Q: The target is a DUF4926 domain-containing protein from Cyanobacteriota: MMKPELLDVIELIVDVPKHNLKVGDQGTIVEQFTDTACEVEFTNDYGETLVCAAFSTDQFIVVWKNETRSWVSMCDRLTAIFDLLSGNRQEEVLNFARSLYQQQETA

The starting design is a 92-residue minibinder: MAIEREVEGVRFRLTVYRAENPSILKLKTLDRRYSVLVGLERLSENVYRVQILYPGGRPPLTLIFEGEASEEEILEAIFEQGLEFVKELESQ

Predicted complex (target, then binder):
């Protein structure tokens, strides 16, 4: 899993109804509290702060690394989610990926 | 704690989210319609890195200040980049 650091952009992988946030919403890390908790700012398209609060690192994945100024690859994003899954769920993901690969060969 | 400036008729407020190194600042217009995050890091005694992080997936801007750059010179650059952002969005 890509380690969340200051000014990285994250993407939620769960809804957060308390803050009216949804899976896929993106925010920027503005403080690192602990190894598992960060303060994240979510804004509208013009930069106005909508939410600035603490989130657990199991609620999001990193999608932009500030240090390298690069987007996290699709592979690394998938790996970050995969690593949060139980072994049974990991197996389900692998099975689904094989299925998609077979379908792609007939297209 | 807050610095307010007007640049070409646009009034800005710069506030501190994090005062350590790297520092994290929020630059916003006083009407709160537009804002950017600013990362400011002293890399060495005479080298500073300023990062302007825009909302909406726009690529960030990095500025490097080497030599005897003053704090005022760095602040002026930050406010100027805030102005350029506002101009770009309002010119659409």
């Amino acid at each position: 899993m890509m380690k969340p650091e200051l000014l990285d952009v994250i993407e939620l992988i769960v809804d957060v109804p308390k803050h009216n946030l949804k899976v896929g919403d993106q925010g920027t890390i503005v403080e690192q509290f602990t190894d598992t908790a960060c303060e994240v700012e979510f804004t509208n398209d013009y930069g106005e702060t909508l939410v600035c609060a603490a989130f657990s690192t199991d609620q999001f994945i990193v999608v932009w690394k500030n240090e390298t100024r690069s987007w996290v690859s699709m592979c690394d994003r998938l790996t970050a989610i995969f690593d949060l899954l139980s072994g049974n769920r990991q197996e389900e993901v692998l099975n689904f990926a094989r299925s998609l690969y077979q379908q792609q060969e007939t297209a | 704690m807050a610095i307010e400036r007007e640049v070409e008729g646009v009034r800005f407020r710069l506030t501190v989210y994090r005062a350590e190194n790297p520092s994290i600042l929020k630059l916003k217009t006083l009407d709160r319609r537009y804002s950017v995050l600013v990362g400011l890091e002293r890399l060495s005694e005479n080298v500073y890195r300023v990062q302007i992080l825009y909302p909406g997936g726009r690529p960030p801007l990095t500025l490097i200040f080497e030599g005897e750059a003053s704090e005022e010179e760095i602040l002026e650059a930050i406010f100027e980049q805030g102005l350029e952002f506002v101009k770009e969005l309002e010119s659409q």

How does it sit on the target?

A: Every structure and outcome here is a prediction, with no binding measurements behind it. The binder lays its sheet across the target's strands. Binder Ile24, Leu37 and Leu53 cover a largely nonpolar patch formed by target Leu6, Leu7, Thr28 and Val30, while binder Arg18 and Lys26 pair with target Glu31 and Glu41. Alongside, binder Ser35 hydrogen bonds backbone to backbone with Tyr46 in a target loop.

Q: Taking this as the working design, what do the binder mutations Tyr17Phe and Phe85Met do?

A: Tyr17, on the second strand, packs against target Val30 and Glu41 and hydrogen bonds to Glu41 and Thr49; Phe85, in the helix, grazes target Tyr46. The variant is a poorer predicted binder, with no reliable placement on the target. Losing the tyrosine hydroxyl may matter, though Phe85Met could contribute.

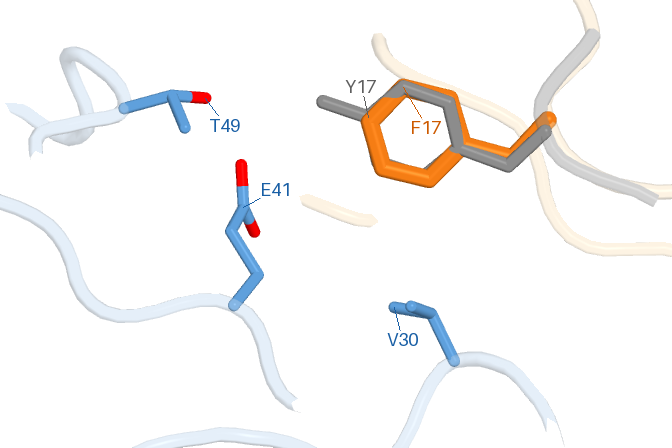
Tyr17Phe beside target Val30, Glu41 and Thr49, with the old side chain gray, the new one orange and target residues blue. Here and below, any dashes link polar atoms that lie close in one sampled model; the text follows the consensus of the predictions, so the two can differ.

Q: What about Ile24Tyr with Lys26Arg?

A: Both lie on the third strand. Ile24 rests on target Leu6, Leu7 and Val30, and Lys26 forms a salt bridge with target Glu41 and a hydrogen bond to the Gly47 backbone. Predicted binding is far weaker. The binder's position becomes uncertain, perhaps because the larger side chains crowd the interface.

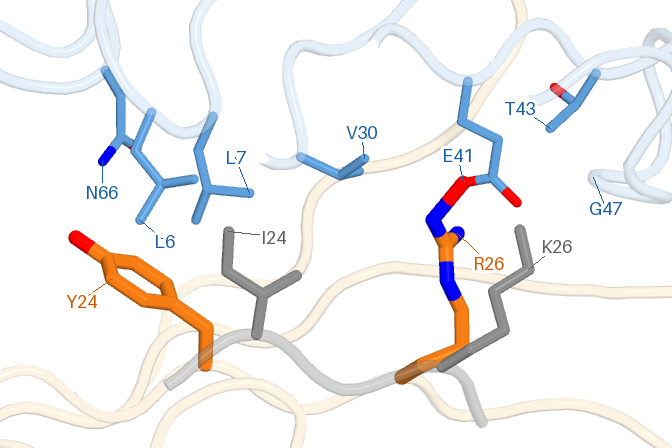
Ile24Tyr and Lys26Arg with target Leu6, Leu7, Val30, Glu41 and Gly47.

Q: And Leu37Met with Leu89Glu?

A: Leu37, on the fourth strand, contacts target Thr28 and Val30; Leu89, in the helix, leans on target Tyr46. Predicted affinity is much lower, and no dependable arrangement emerges. Methionine is more flexible than leucine, and glutamate brings charge near an acidic target loop, so either could be responsible.

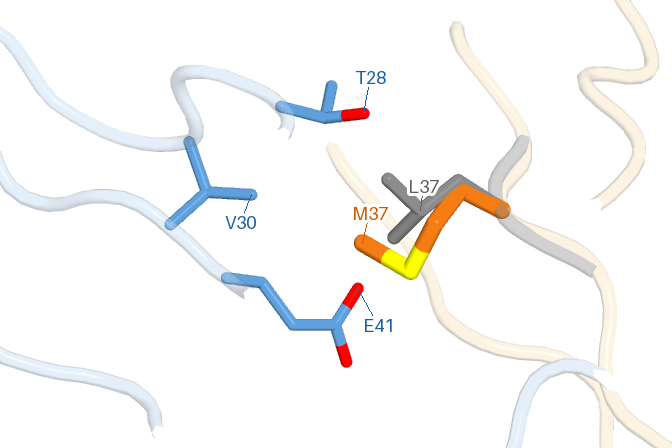
Leu37Met, overlaid on the working design's pose, with target Thr28, Val30 and Glu41.

Q: How does Ile24Met fare alone?

A: It replaces the branched side chain lying on target Leu6, Leu7 and Val30. This variant is far inferior by the score and cannot be placed with confidence. Since methionine is also nonpolar, the patch seems to need isoleucine's particular shape.

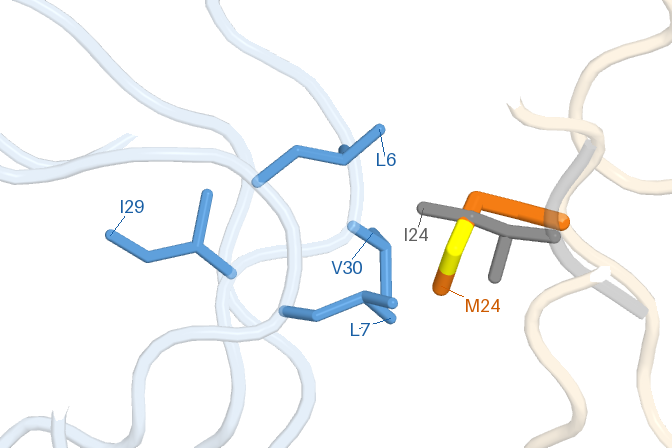
Ile24Met with target Leu6, Leu7, Ile29 and Val30.

Q: What happens with Arg18Pro and Gln51Glu?

A: Arg18, on the second strand, touches target Leu6 and pairs with Glu31. Gln51, on the fifth, hydrogen bonds to target Asn66. Predicted binding is weaker, and the binding geometry is unresolved. Proline removes a positive charge and tends to disrupt strands, while glutamate adds negative charge against an acidic target; both are plausible costs.

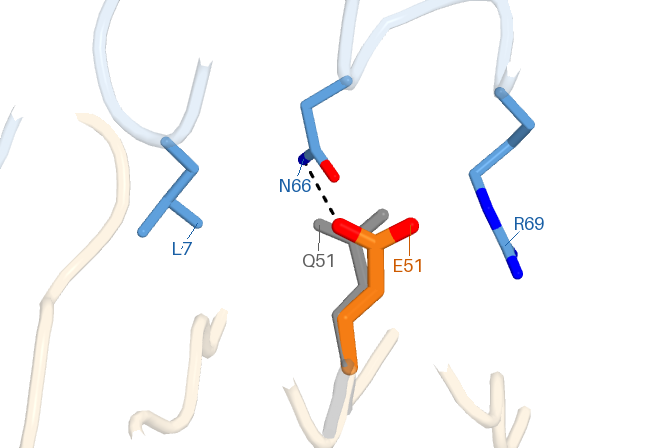
Gln51Glu with target Leu7, Asn66 and Arg69.

Q: Does Phe85Tyr change anything?

A: Phe85 only brushes target Tyr46. Predicted affinity is essentially unchanged, so the starting design stays. Tyr85 makes no persistent target contact, and binder Tyr34 loses its packing on Tyr46, as does Ser35 its hydrogen bond to target Gly47. These contacts appear to be dispensable here.

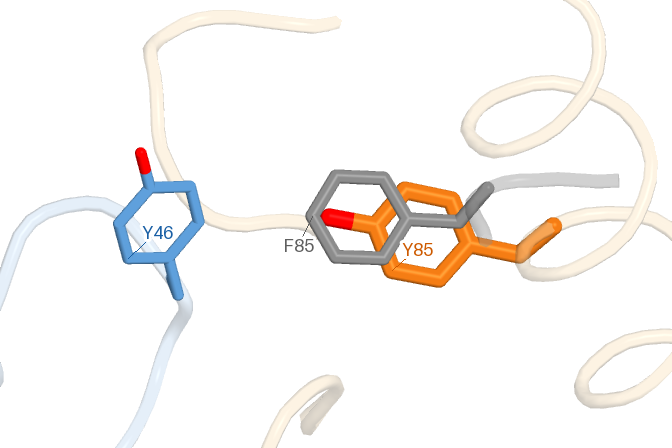
Phe85Tyr with target Tyr46.

Q: What of Asn21Ser?

A: Asn21 sits in a binder loop, without lasting contact with the target. The variant is a better predicted binder and becomes the working design. Ser21 has no steady contact either, but binder Arg33 gains a salt bridge to target Glu48. The effect is presumably indirect, and the contacts do not show how it arises.

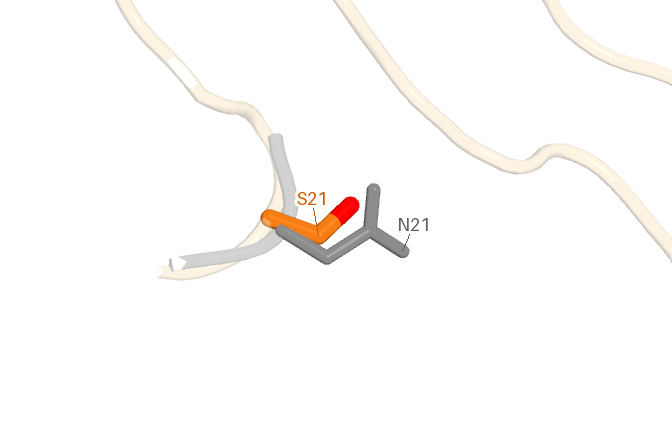
Asn21Ser, with no target residue near enough to draw.

Q: With Ser21 in place, how do Leu37Ala and Pro55Ser do?

A: Leu37 covers target Thr28 and Val30, and Pro55, in a loop, lies against target Asp45, Tyr46 and Gly47. Predicted binding is much weaker, with no trustworthy model of the complex. Both replacements shed nonpolar surface, and serine may also loosen the binder loop.

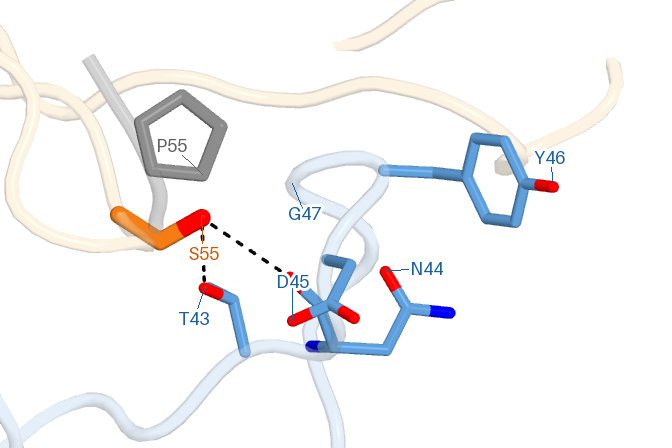
Pro55Ser beside the target stretch from Thr43 to Gly47.

Q: And Ile24Glu with Leu89Val?

A: Ile24 sits on target Leu6, Leu7 and Val30, while Leu89 now only skims target Tyr46. The pair gives a far poorer predicted binder whose placement is unclear. Burying a carboxylate on a nonpolar patch is the likelier cost, although the valine is not tested separately.

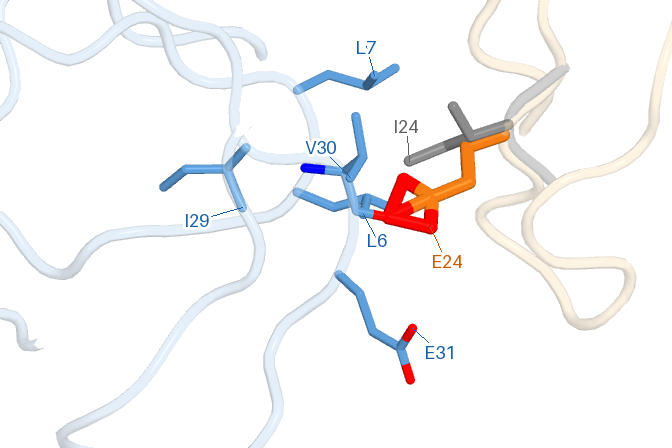
Ile24Glu with target Leu6, Leu7, Val30 and Glu31.

Q: How about Arg18Lys with Leu37Ile?

A: Arg18 meets target Leu6 and Glu31; Leu37 meets target Thr28 and Val30. Predicted affinity is lower. Lys18 keeps Leu6 but drops the salt bridge, and Ile37 touches Thr28 and Glu41, leaving Val30. Binder Leu53 gains target Trp64, but the links from binder Tyr17 to target Thr49, Lys26 to Gly47 and Arg33 to Glu48 disappear. Keeping charge and greasiness apparently does not preserve reach and shape.

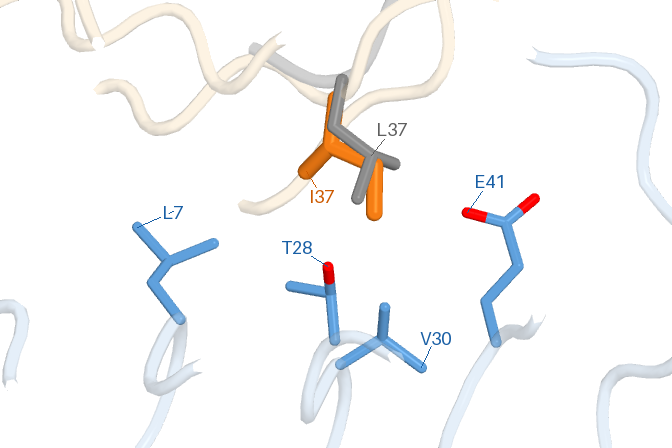
Leu37Ile with target Leu7, Thr28, Val30 and Glu41.

Q: What do Leu37Phe and Leu89Arg give?

A: The leucines lie on target Thr28 and Val30 and at the edge of target Tyr46, respectively. By the score the variant is greatly inferior, and it finds no convincing position. A phenyl ring may be too bulky between the two sheets, though the arginine's share is unknown.

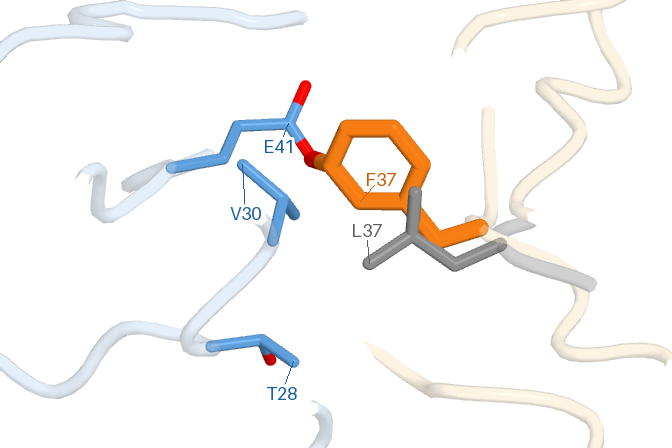
Leu37Phe with target Thr28, Val30 and Glu41.

Q: And Lys26Val with Tyr34Phe?

A: Lys26 links target Glu41 and the Gly47 backbone, and Tyr34, on the fourth strand, packs against target Tyr46. Predicted binding is far weaker, leaving the complex ill defined. Valine can make neither of lysine's polar bonds, which probably matters more than the lost hydroxyl at 34.

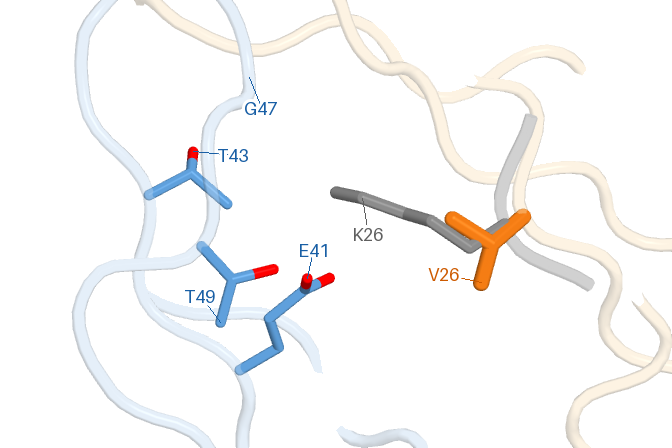
Lys26Val with target Glu41, Thr43, Gly47 and Thr49.

Q: What about Tyr17Arg with Leu53Tyr?

A: Tyr17 contacts target Val30, Glu41 and Thr49, while Leu53, on the fifth strand, touches only target Leu7. Predicted affinity is far higher, and both mutations join Ser21 in the working design. Arg17 forms a salt bridge with Glu41. Tyr53 packs against target Leu7, Val9, Thr28 and Trp64 and hydrogen bonds to Asn66 and the Leu7 backbone. Binder Pro22, Arg49 and Pro59 gain contact with target Leu7, Arg69 and Trp71, respectively, while binder Thr62 loses a hydrogen bond to Arg69. Tyrosine seems to fill a hollow and satisfy its polar rim, and arginine complements an acid, but the credit cannot be divided.

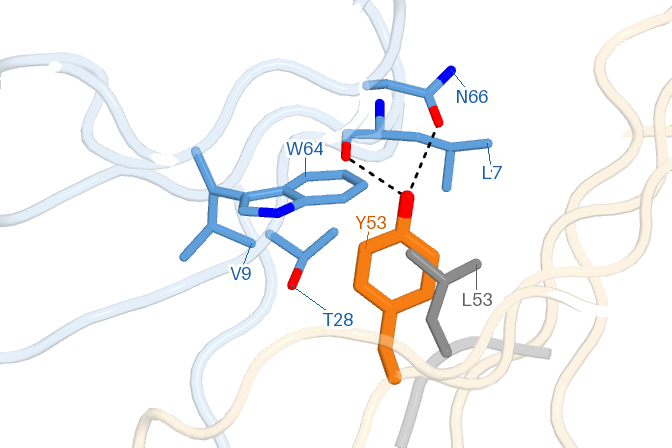
Leu53Tyr with target Leu7, Val9, Thr28, Trp64 and Asn66.

Q: From there, what do Ala19Ser and Pro55Arg do?

A: Ala19, in a loop, has no regular target contact; Pro55 rests on target Asp45, Tyr46 and Gly47. The result is a poorer predicted binder. Ser19 stays clear, and Arg55 touches only Asp45, without a salt bridge. Binder Ser35 trades packing on Gly47 for a hydrogen bond to its backbone, and binder Arg49 leaves target Arg69. Proline's compact ring probably fits this loop better.

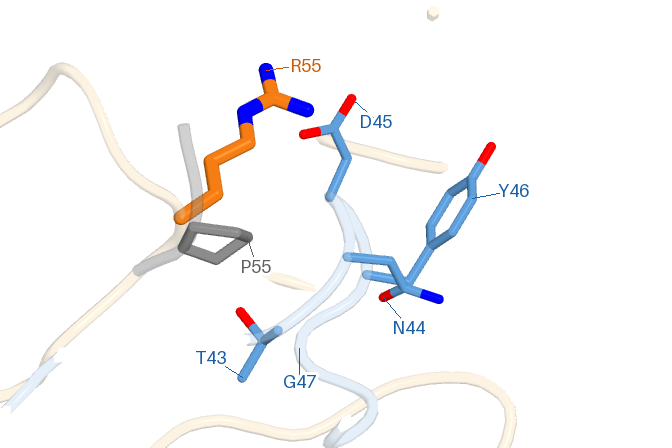
Pro55Arg beside the target stretch from Thr43 to Gly47.

Q: How do Ile24Leu and Arg58Lys fare?

A: Ile24 now packs on target Leu7 and Val30, and Arg58, in a loop, grazes target Trp71. Predicted binding is much weaker. Both new residues keep those contacts, though binder Arg18 loses target Leu6 and binder Arg49 loses target Arg69. That hardly explains so large a drop, but it is consistent with a need for isoleucine's shape at 24.

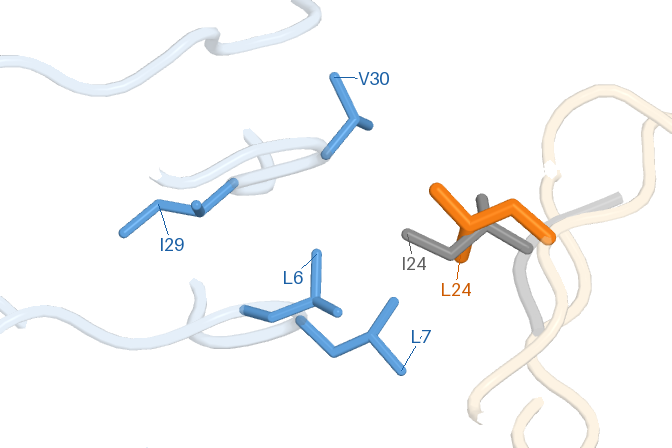
Ile24Leu with target Leu6, Leu7, Ile29 and Val30.

Q: And Lys26Arg with Leu37Ile?

A: Lys26 bonds to target Glu41 and Gly47, and Leu37 lies over target Thr28 and Val30. The variant is far inferior by the score. Arg26 keeps both bonds, while Ile37 touches only Glu41. Binder Arg17 gains a salt bridge to target Glu39, and Ser35 a hydrogen bond to the Gly47 backbone. These seemingly cannot offset the lost packing, although arginine's bulk at 26 may also hurt.

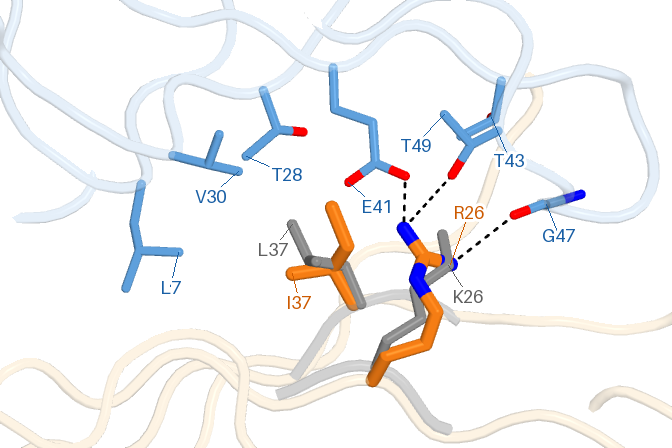
Lys26Arg and Leu37Ile with target Thr28, Val30, Glu41 and Gly47.

Q: What happens with Arg17Phe and Ser35Tyr?

A: Arg17 pairs with target Glu41. Ser35, on the fourth strand, shares a backbone hydrogen bond with target Tyr46 and packs against Gly47. Predicted affinity is much lower, and no pose is credible. Phenylalanine offers Glu41 no polar partner, and a large ring at 35 could push the backbones apart.

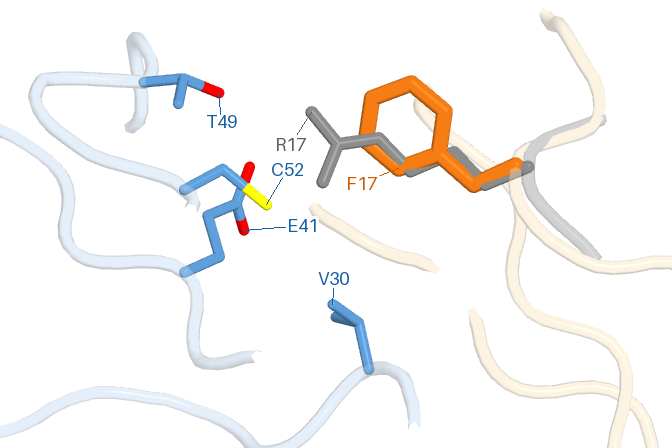
Arg17Phe, overlaid on the working design's pose, with target Val30, Glu41, Thr49 and Cys52.

Q: Which design is best overall?

A: The one carrying Tyr17Arg, Asn21Ser and Leu53Tyr. It is a far better predicted binder than the start, with a confidently modelled interface.

Its sequence is: MAIEREVEGVRFRLTVRRAESPSILKLKTLDRRYSVLVGLERLSENVYRVQIYYPGGRPPLTLIFEGEASEEEILEAIFEQGLEFVKELESQ

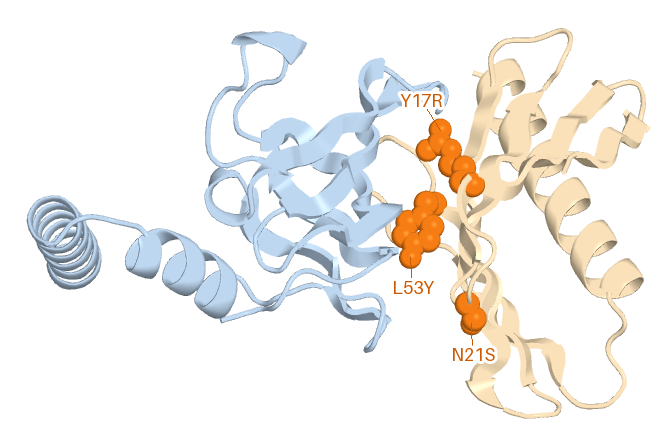
The final complex, with the target pale blue, the binder pale orange and side chains that differ from the start as orange spheres.

Q: What does this target want from a binder?

A: The predictions favor closely fitted nonpolar side chains at the center: Ile24 on target Leu7 and Val30, and Leu37 on target Thr28 and Val30. Beside them they favor Tyr53, whose ring reaches target Val9 and Trp64 and whose hydroxyl can bond at the rim. Around this core they favor positive partners for the target's acids: Arg17 and Lys26 for Glu41, Arg18 for Glu31 and Arg33 for Glu48. Compact Ser35 and Pro55 suit the target loop around Tyr46, and Ser21 helps without steady contact.

The things to avoid appear to be reshaping 24 or 37, even conservatively, replacing Lys26 or Pro55, stripping the polar group from 17, and adding bulk at 35. Of these, only the sensitivity at 24 is shown by a single mutation; the rest is inferred from pairs.